# Mutating a nanobody against a skate lithostathine-like protein

The target was a lithostathine-1-alpha-like protein from skates (Rajidae), possibly a single domain of it, and the starting design was a 121-residue nanobody. Every structure and binding outcome here was computed from models of the complex, not measured.

Target sequence: MPAASYTKDNVFIRAEKTWIEAQNFCRVEHSDLVSIQSLEENALVAQVLQSDMPAWIGLFNRHQSEYSWMWANGDEFIYSNWDNFYPMDYATMSVCVIMLNGRWKDVPCDFKFSFVCYRG

Starting nanobody: EVQLVESGGGLVQAGGSLRLSCAASGRTSSIKRMGWFRQAPGKERTFVARIRWNGDTTYYADSVKGRFTISRDNAKNTVYLQMNSLKPEDTAIYYCAALVELREAEFKTYWGQGTQVTVSS

Backbone model:
Amino acid sequence: MPAASYTKDNVFIRAEKTWIEAQNFCRVEHSDLVSIQSLEENALVAQVLQSDMPAWIGLFNRHQSEYSWMWANGDEFIYSNWDNFYPMDYATMSVCVIMLNGRWKDVPCDFKFSFVCYRG
Amino acid sequence: EVQLVESGGGLVQAGGSLRLSCAASGRTSSIKRMGWFRQAPGKERTFVARIRWNGDTTYYADSVKGRFTISRDNAKNTVYLQMNSLKPEDTAIYYCAALVELREAEFKTYWGQGTQVTVSS
């Protein structure tokens, strides 16, 4: 059977960091902040989190040359699970995304939260 | 704190119309959006329509586009849902909701108690 290099895990890191700090932490482990491409993947990420504990995921929006959502690892944005009334669509602010109880909320990237890496 | 009170629900024949109202009270100056959600028997609560509190931007679920209209009256701190061409599948408890900013980029959703809409064939 293939070695651990073919196994991917979602890893919850209980440490309060800004989104950039969290991304750097994840990248030191040769991974990135988690990307979510389906309802099934969303459920797997939600499983590693504690109830009522917000955590960064790898989604962000720079609001620079175009208004678009981007995954930190470069994955295409094809799936979303926004909470009620979200995204807030901040027109002039870079925003990053937390998961809370399986649903997504955009917030300022300089807020500090726990976060989810993937390990590849 | 924000309190929401819905009214205007009831029994109506298919093809009919109803107008729901939701009056907001309390710290209404911090409301950023208001909207309507509904819950059919045995199902999860789903989005129906929303409106920005300080603007004209509205959004609708595909299942209600062209039939339902959300509007607001800021003087009365009230949002409305005009429901036309009602169908039996519109039968649900309709909930008003308000998205309130507690502090910079920190939001909370407040819910009303719901009002029953029943559409008979």
């Amino acid at each position: 059977m293939p070695a651990a290099s073919y196994t991917k895990d979602n890893v919850f890191i209980r440490a309060e960091k800004t989104w950039i700090e969290a991304q750097n932490f994840c990248r030191v482990e040769h991974s990135d902040l988690v990307s979510i491409q389906s309802l099934e993947e969303n459920a797997l990420v939600a499983q590693v989190l504690q109830s009522d504990m917000p955590a960064w995921i790898g989604l962000f929006n720079r609001h620079q040359s175009e208004y678009s959502w981007m995954w930190a690892n470069g994955d295409e944005f094809i799936y979303s699970n926004w909470d009620n009334f979200y995204p807030m669509d901040y027109a002039t602010m870079s925003v990053c995304v937390i998961m809370l109880n399986g649903r997504w909320k955009d917030v300022p990237c300089d807020f500090k939260f726990s976060f989810v890496c993937y390990r590849g | 704190e924000v309190q929401l009170v819905e009214s205007g629900g009831g029994l109506v024949q298919a093809g009919g119309s109803l107008r729901l109202s939701c009056a907001a009270s309390g710290r209404t100056s911090s409301i950023k959006r208001m909207g309507w959600f509904r819950q059919a028997p045995g199902k999860e609560r789903t989005f129906v329509a929303r409106i920005r509190w300080n603007g004209d931007t509205t959004y609708y679920a595909d299942s209600v586009k062209g039939r339902f209209t959300i509007s607001r009256d800021n003087a009365k701190n009230t949002v409305y849902l005009q429901m036309n061409s009602l169908k039996p599948e519109d039968t649900a408890i309709y909930y008003c909701a308000a998205l309130v900013e507690l502090r910079e980029a920190e939001f909370k959703t407040y819910w009303g108690q719901g009002t029953q809409v029943t559409v008979s064939s």

Numbering is sequential along each chain, not by an antibody scheme.

The nanobody sat mainly on a target loop running from Asn84 to Tyr90. The target's Phe85 was surrounded by the binder's Arg33 (CDR1), Phe37 (framework), Arg50 (CDR2), and Ala97, Leu99 and Thr109 (CDR3). Arg33 also hydrogen-bonded to the loop's backbone. Farther along CDR3, Phe107 lay against the target's Met88 and Tyr90, and Ala105 against its Pro108.

Each mutant was built on, and compared with, the best design so far, called the incumbent. Mutated positions always belong to the binder.

## Gly35 to Glu

Gly35, in CDR1, only grazed the target's Phe85. The glutamate mutant came out behind in the prediction and could not be placed reliably on the target. Glycine has no side chain, so glutamate probably added unwelcome bulk and charge near the aromatic ring.

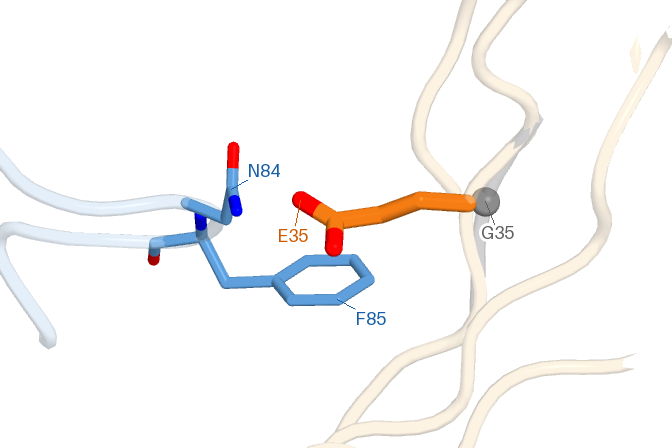
Gly35 to Glu, overlaid on the earlier pose near target Asn84 and Phe85, with the old residue gray, the new one orange and the target's residues blue. The close-ups each come from a single predicted structure, whose polar contacts are dashed; the description keeps to bonds found in a majority of the models.

## Ala98 to Gly and Leu99 to Ile

In CDR3, Ala98 brushed the target's Phe85, while Leu99 rested against Phe85 and Met88. Predicted binding was essentially unchanged, and the starting design remained the incumbent. Gly98 still skimmed Phe85, and Ile99 kept leucine's partners while adding the target's Tyr86. Trading one hydrophobic isomer for another apparently altered little.

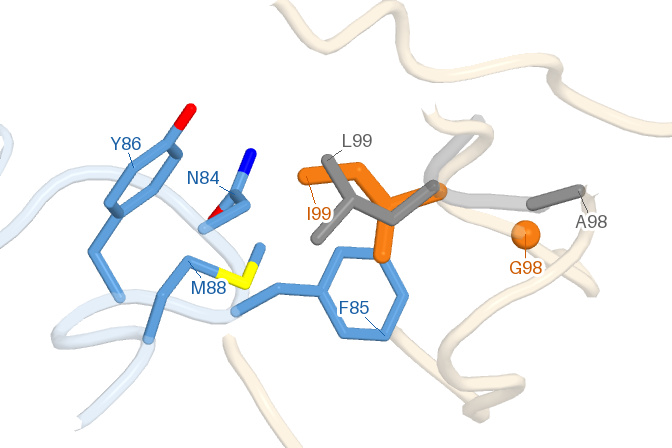
Leu99 to Ile and Ala98 to Gly, with target Asn84, Phe85, Tyr86 and Met88.

## Ala105 to Ser

Ala105 touched the target's Pro108. With serine there, the mutant ranked about level with the incumbent and was not kept. Its pose was uncertain, so the contacts cannot say what the added hydroxyl did.

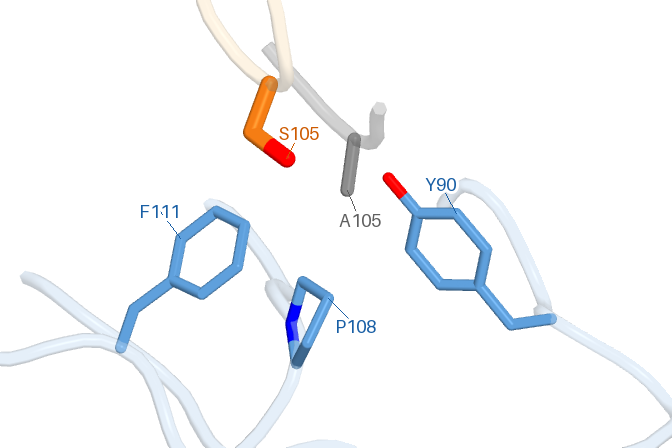
Ala105 to Ser, with target Tyr90, Pro108 and Phe111.

## Gly35 to Thr and Glu104 to Ser

Gly35 lay at the edge of the target's Phe85, and CDR3's Glu104 made glancing contact with its Phe111. The pair was predicted to impair binding, and no dependable pose emerged. Crowding at position 35 would fit the glutamate result, although Ser104 may have contributed.

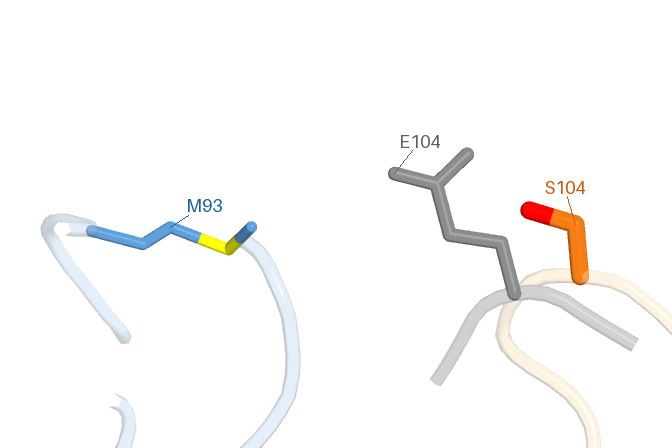
Glu104 to Ser, overlaid on the earlier pose near target Met93.

## Ala98 to Gly and Thr109 to Leu

Both original residues met the target's Phe85, Ala98 lightly and Thr109 more fully. The result was a predicted loss, with the binder's placement unresolved. Gly98 had been tolerated alongside Ile99, which casts suspicion on the larger leucine at 109, but neither mutation was tested alone.

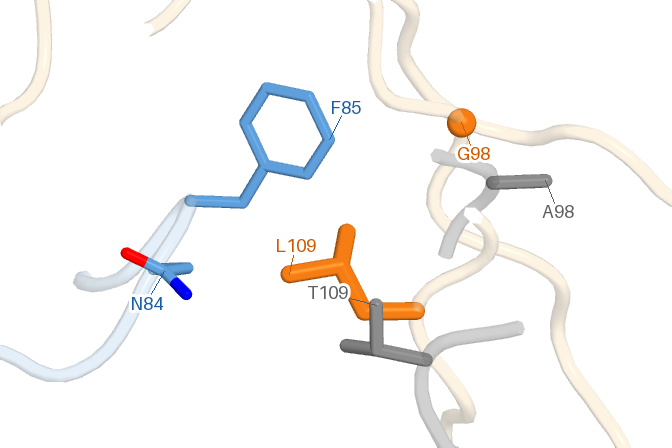
Thr109 to Leu and Ala98 to Gly, with target Asn84 and Phe85.

## Leu99 to Ala and Ala105 to Phe

Leu99 contacted the target's Phe85 and Met88, whereas Ala105 reached only Pro108. Predicted affinity increased greatly, and this mutant became the incumbent.

Ala99 kept Phe85 but gave up Met88. Phe105 spread across the target's Tyr90, Met93, Pro108 and Phe111, a largely nonpolar patch that a methyl group could hardly cover. Burying an aromatic ring there is an attractive explanation, though the two mutations' contributions were not separated.

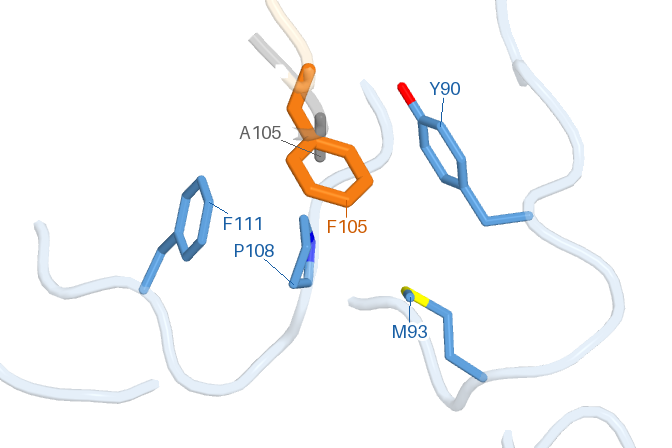
Ala105 to Phe, with target Tyr90, Met93, Pro108 and Phe111.

## Arg52 to Ile and Phe105 to Ile

Arg52, in CDR2, formed a salt bridge with the target's Asp89 and hydrogen-bonded to the backbone of Met88 and Asp89. Phe105 covered the patch around the target's Pro108. The double mutant ranked far worse and had no trustworthy pose. An isoleucine side chain can supply neither arginine's polar bonds nor phenylalanine's broad, flat face, so either change, or both, could have been responsible.

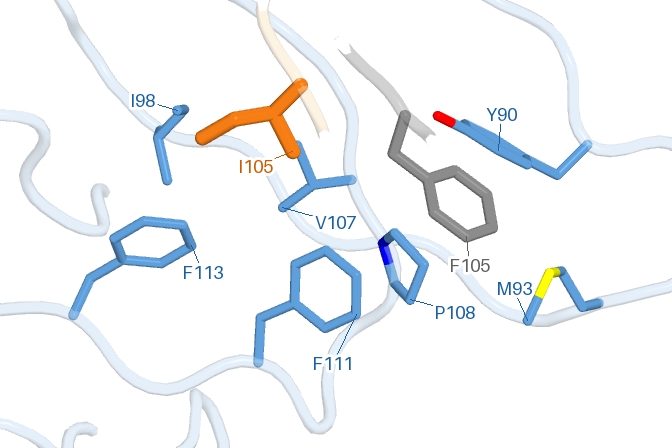
Phe105 to Ile, with target Tyr90, Met93, Ile98, Val107, Pro108, Phe111 and Phe113.

## Arg33 to Tyr and Tyr59 to Lys

In the incumbent, Arg33 leaned on the target's Phe85 and Met88 and hydrogen-bonded to the Met88 backbone. Tyr59, in CDR2, hydrogen-bonded to the target's Asp89. This mutant came out ahead in the prediction and took over as incumbent.

Tyr33 preserved arginine's contacts, including the backbone bond, while Lys59 lost the Asp89 bond and merely brushed the target's Pro87. The contacts alone do not explain the gain. An aromatic ring may suit Phe85 and Met88 better, or lysine's charge may complement the acidic loop from a distance.

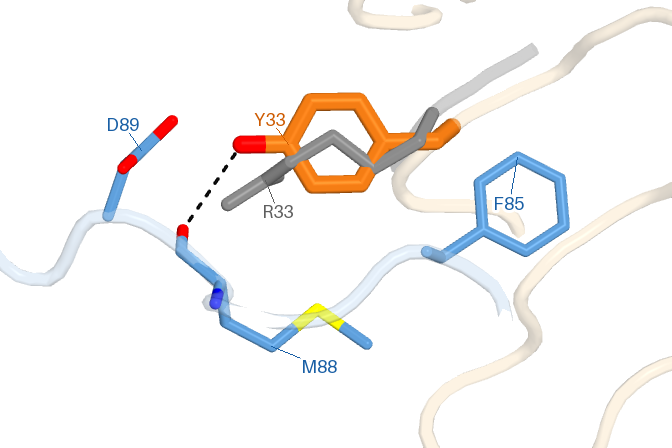
Arg33 to Tyr, with target Phe85, Met88 and Asp89.

## Ala97 to Tyr

Ala97 sat directly against the target's Phe85. Tyrosine brought a large predicted loss, and the complex could no longer be modelled with confidence. The space that held a methyl group was probably too tight for a second ring beside the target's own.

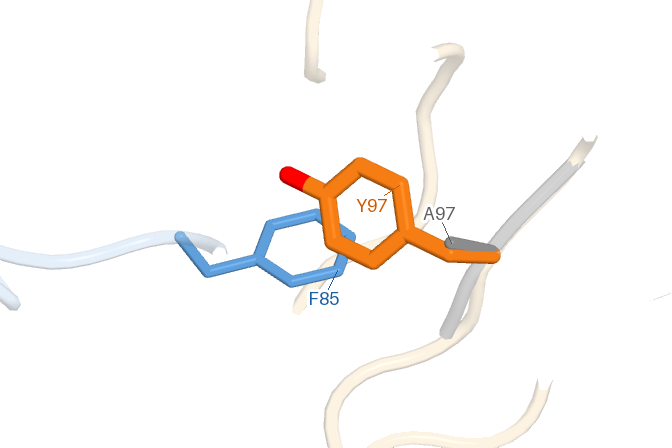
Ala97 to Tyr, overlaid on the earlier pose beside target Phe85.

## Thr109 to Asp

Thr109 flanked the target's Phe85. Aspartate made no appreciable difference to predicted binding and was not carried forward. It kept the Phe85 contact and hydrogen-bonded to the target's Asn84, but also came close to the target's negatively charged Asp83. The new bond and the repulsion may have cancelled.

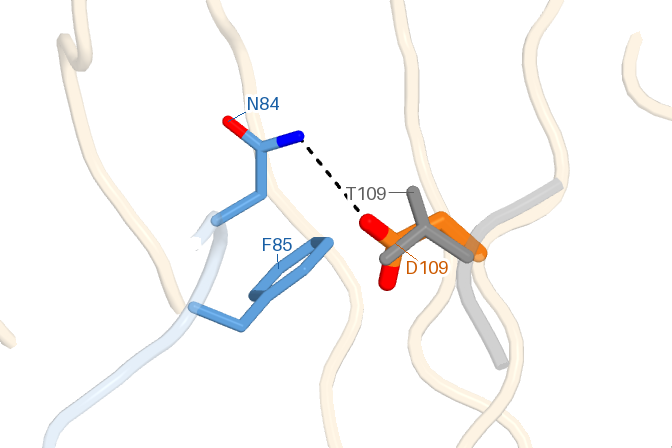
Thr109 to Asp, with target Asn84 and Phe85.

## Lys32 to Ile and Ala98 to Phe

Lys32, in CDR1, just reached the target's Tyr90, and Ala98 just reached its Phe85. Predicted affinity decreased. Ile32 made no consistent target contact, and Phe98, despite its size, still only skimmed Phe85, although the binder's Thr109 picked up the target's Asn84. The added hydrophobic bulk seems to have found little to bury against, but which mutation did the harm is unclear.

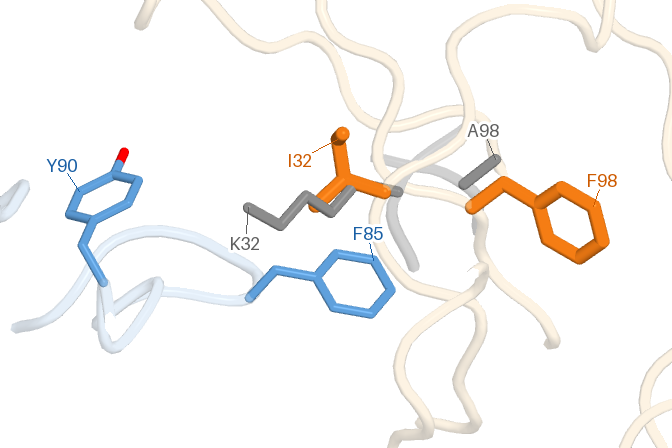
Ala98 to Phe and Lys32 to Ile, with target Phe85 and Tyr90.

## Lys32 to Tyr

Here Lys32, with its faint contact to the target's Tyr90, was changed alone. The mutation was predicted to improve binding, making this the new incumbent. Tyr32 settled against the target's Met88. Methionine's flexible, sulfur-containing side chain pairs well with aromatic rings, which likely accounts for the gain.

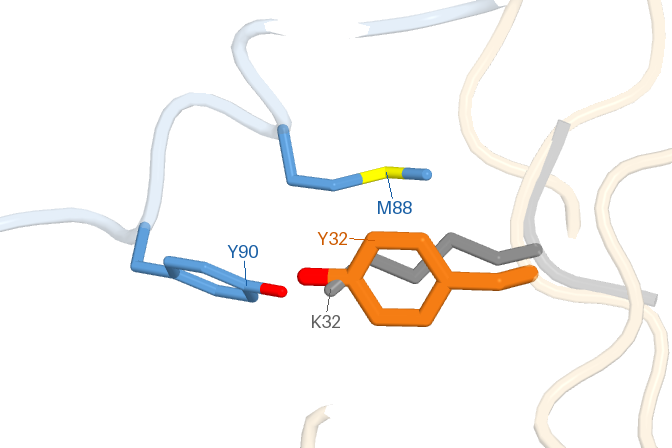
Lys32 to Tyr, with target Met88 and Tyr90.

## Gly35 to Ile

Gly35 still bordered the target's Phe85. The isoleucine mutant fell far behind in the prediction and lacked a well-defined pose. Charged, polar and hydrophobic replacements had now all appeared in losing mutants, suggesting that the problem was room rather than polarity.

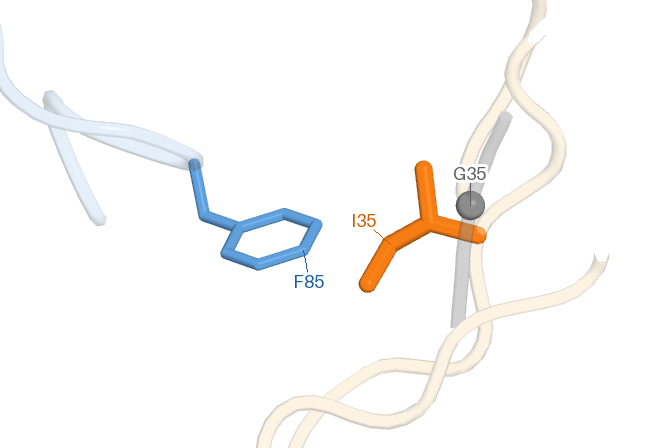
Gly35 to Ile, with target Phe85.

## Tyr33 to Arg and Ala97 to Gly

Tyr33 contacted the target's Phe85 and Met88 and bonded to the Met88 backbone, while Ala97 supported Phe85. This mutant ranked worse. The restored Arg33 touched the same side chains and hydrogen-bonded to the target backbone at Phe85, Pro87 and Met88, but Gly97 was left almost out of reach of Phe85. The extra bonds apparently did not make up for losing the ring, the methyl group, or both.

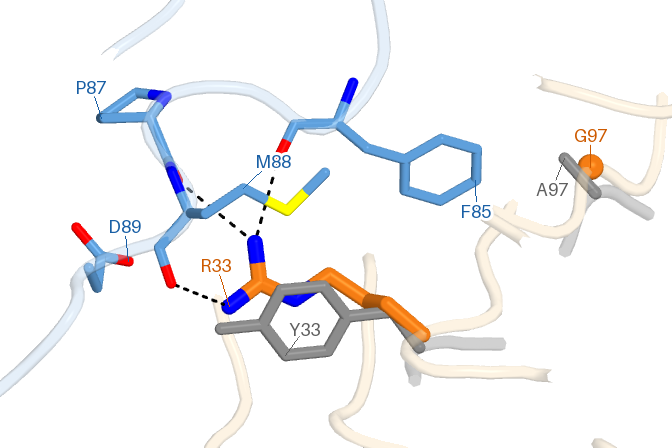
Tyr33 to Arg and Ala97 to Gly, with target Phe85, Pro87, Met88 and Asp89.

## Phe105 to Arg

Phe105 spanned the target's Tyr90, Met93, Pro108 and Phe111. Arginine was predicted to impair binding. It lost Met93 but kept the other partners. Its long chain could evidently lie along the patch, but probably covered it less well and brought a charge with no salt-bridge partner.

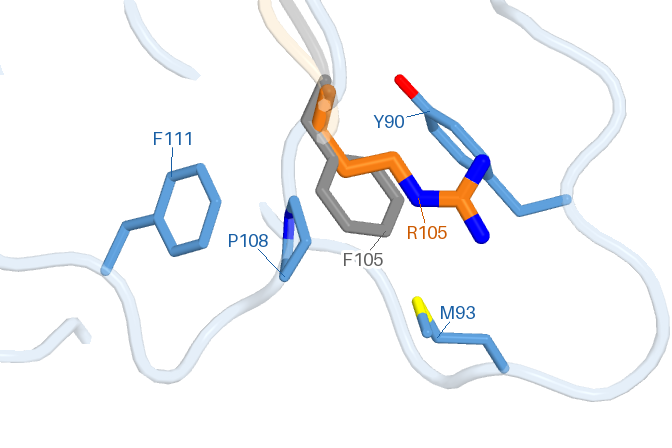
Phe105 to Arg, with target Tyr90, Met93, Pro108 and Phe111.

## The final design

The best design was the incumbent established by Lys32 to Tyr. It also carried Arg33 to Tyr, Tyr59 to Lys, Leu99 to Ala and Ala105 to Phe. It ranked far better than the start in the prediction, with a confidently modelled interface.

Final nanobody: EVQLVESGGGLVQAGGSLRLSCAASGRTSSIYYMGWFRQAPGKERTFVARIRWNGDTTKYADSVKGRFTISRDNAKNTVYLQMNSLKPEDTAIYYCAAAVELREFEFKTYWGQGTQVTVSS

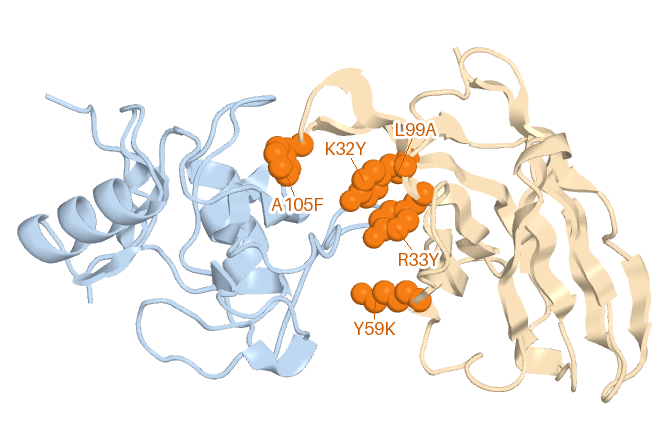
The final complex, with the target pale blue, the binder pale orange and the side chains that differ from the start as orange spheres.

## What this target wants from a binder

The predictions favor a snug enclosure for the target's Phe85, lined by the binder's Tyr33, Phe37, Arg50, Ala97, Ala99 and Thr109, with Phe37 and framework Trp111 also meeting the target's Asn84. Position 35 fared best as glycine and position 97 as alanine. Position 109 tolerated aspartate, while leucine there was suspect.

Aromatic side chains were favored on the target's neighboring nonpolar surfaces: Tyr32, Tyr33 and Phe107 around Met88, and Phe105 across Tyr90, Met93, Pro108 and Phe111. The loop's polar groups also had partners worth preserving. Tyr33 bonded to the Met88 backbone, and Arg50 bonded to the Phe85 and Pro87 backbone while forming a salt bridge with Asp89.

The predictions argue against bulk at binder positions 35 and 97 and against trading the ring at 105 for a charged chain. Less certainly, they also discourage a large side chain at 98 and the removal of Arg52.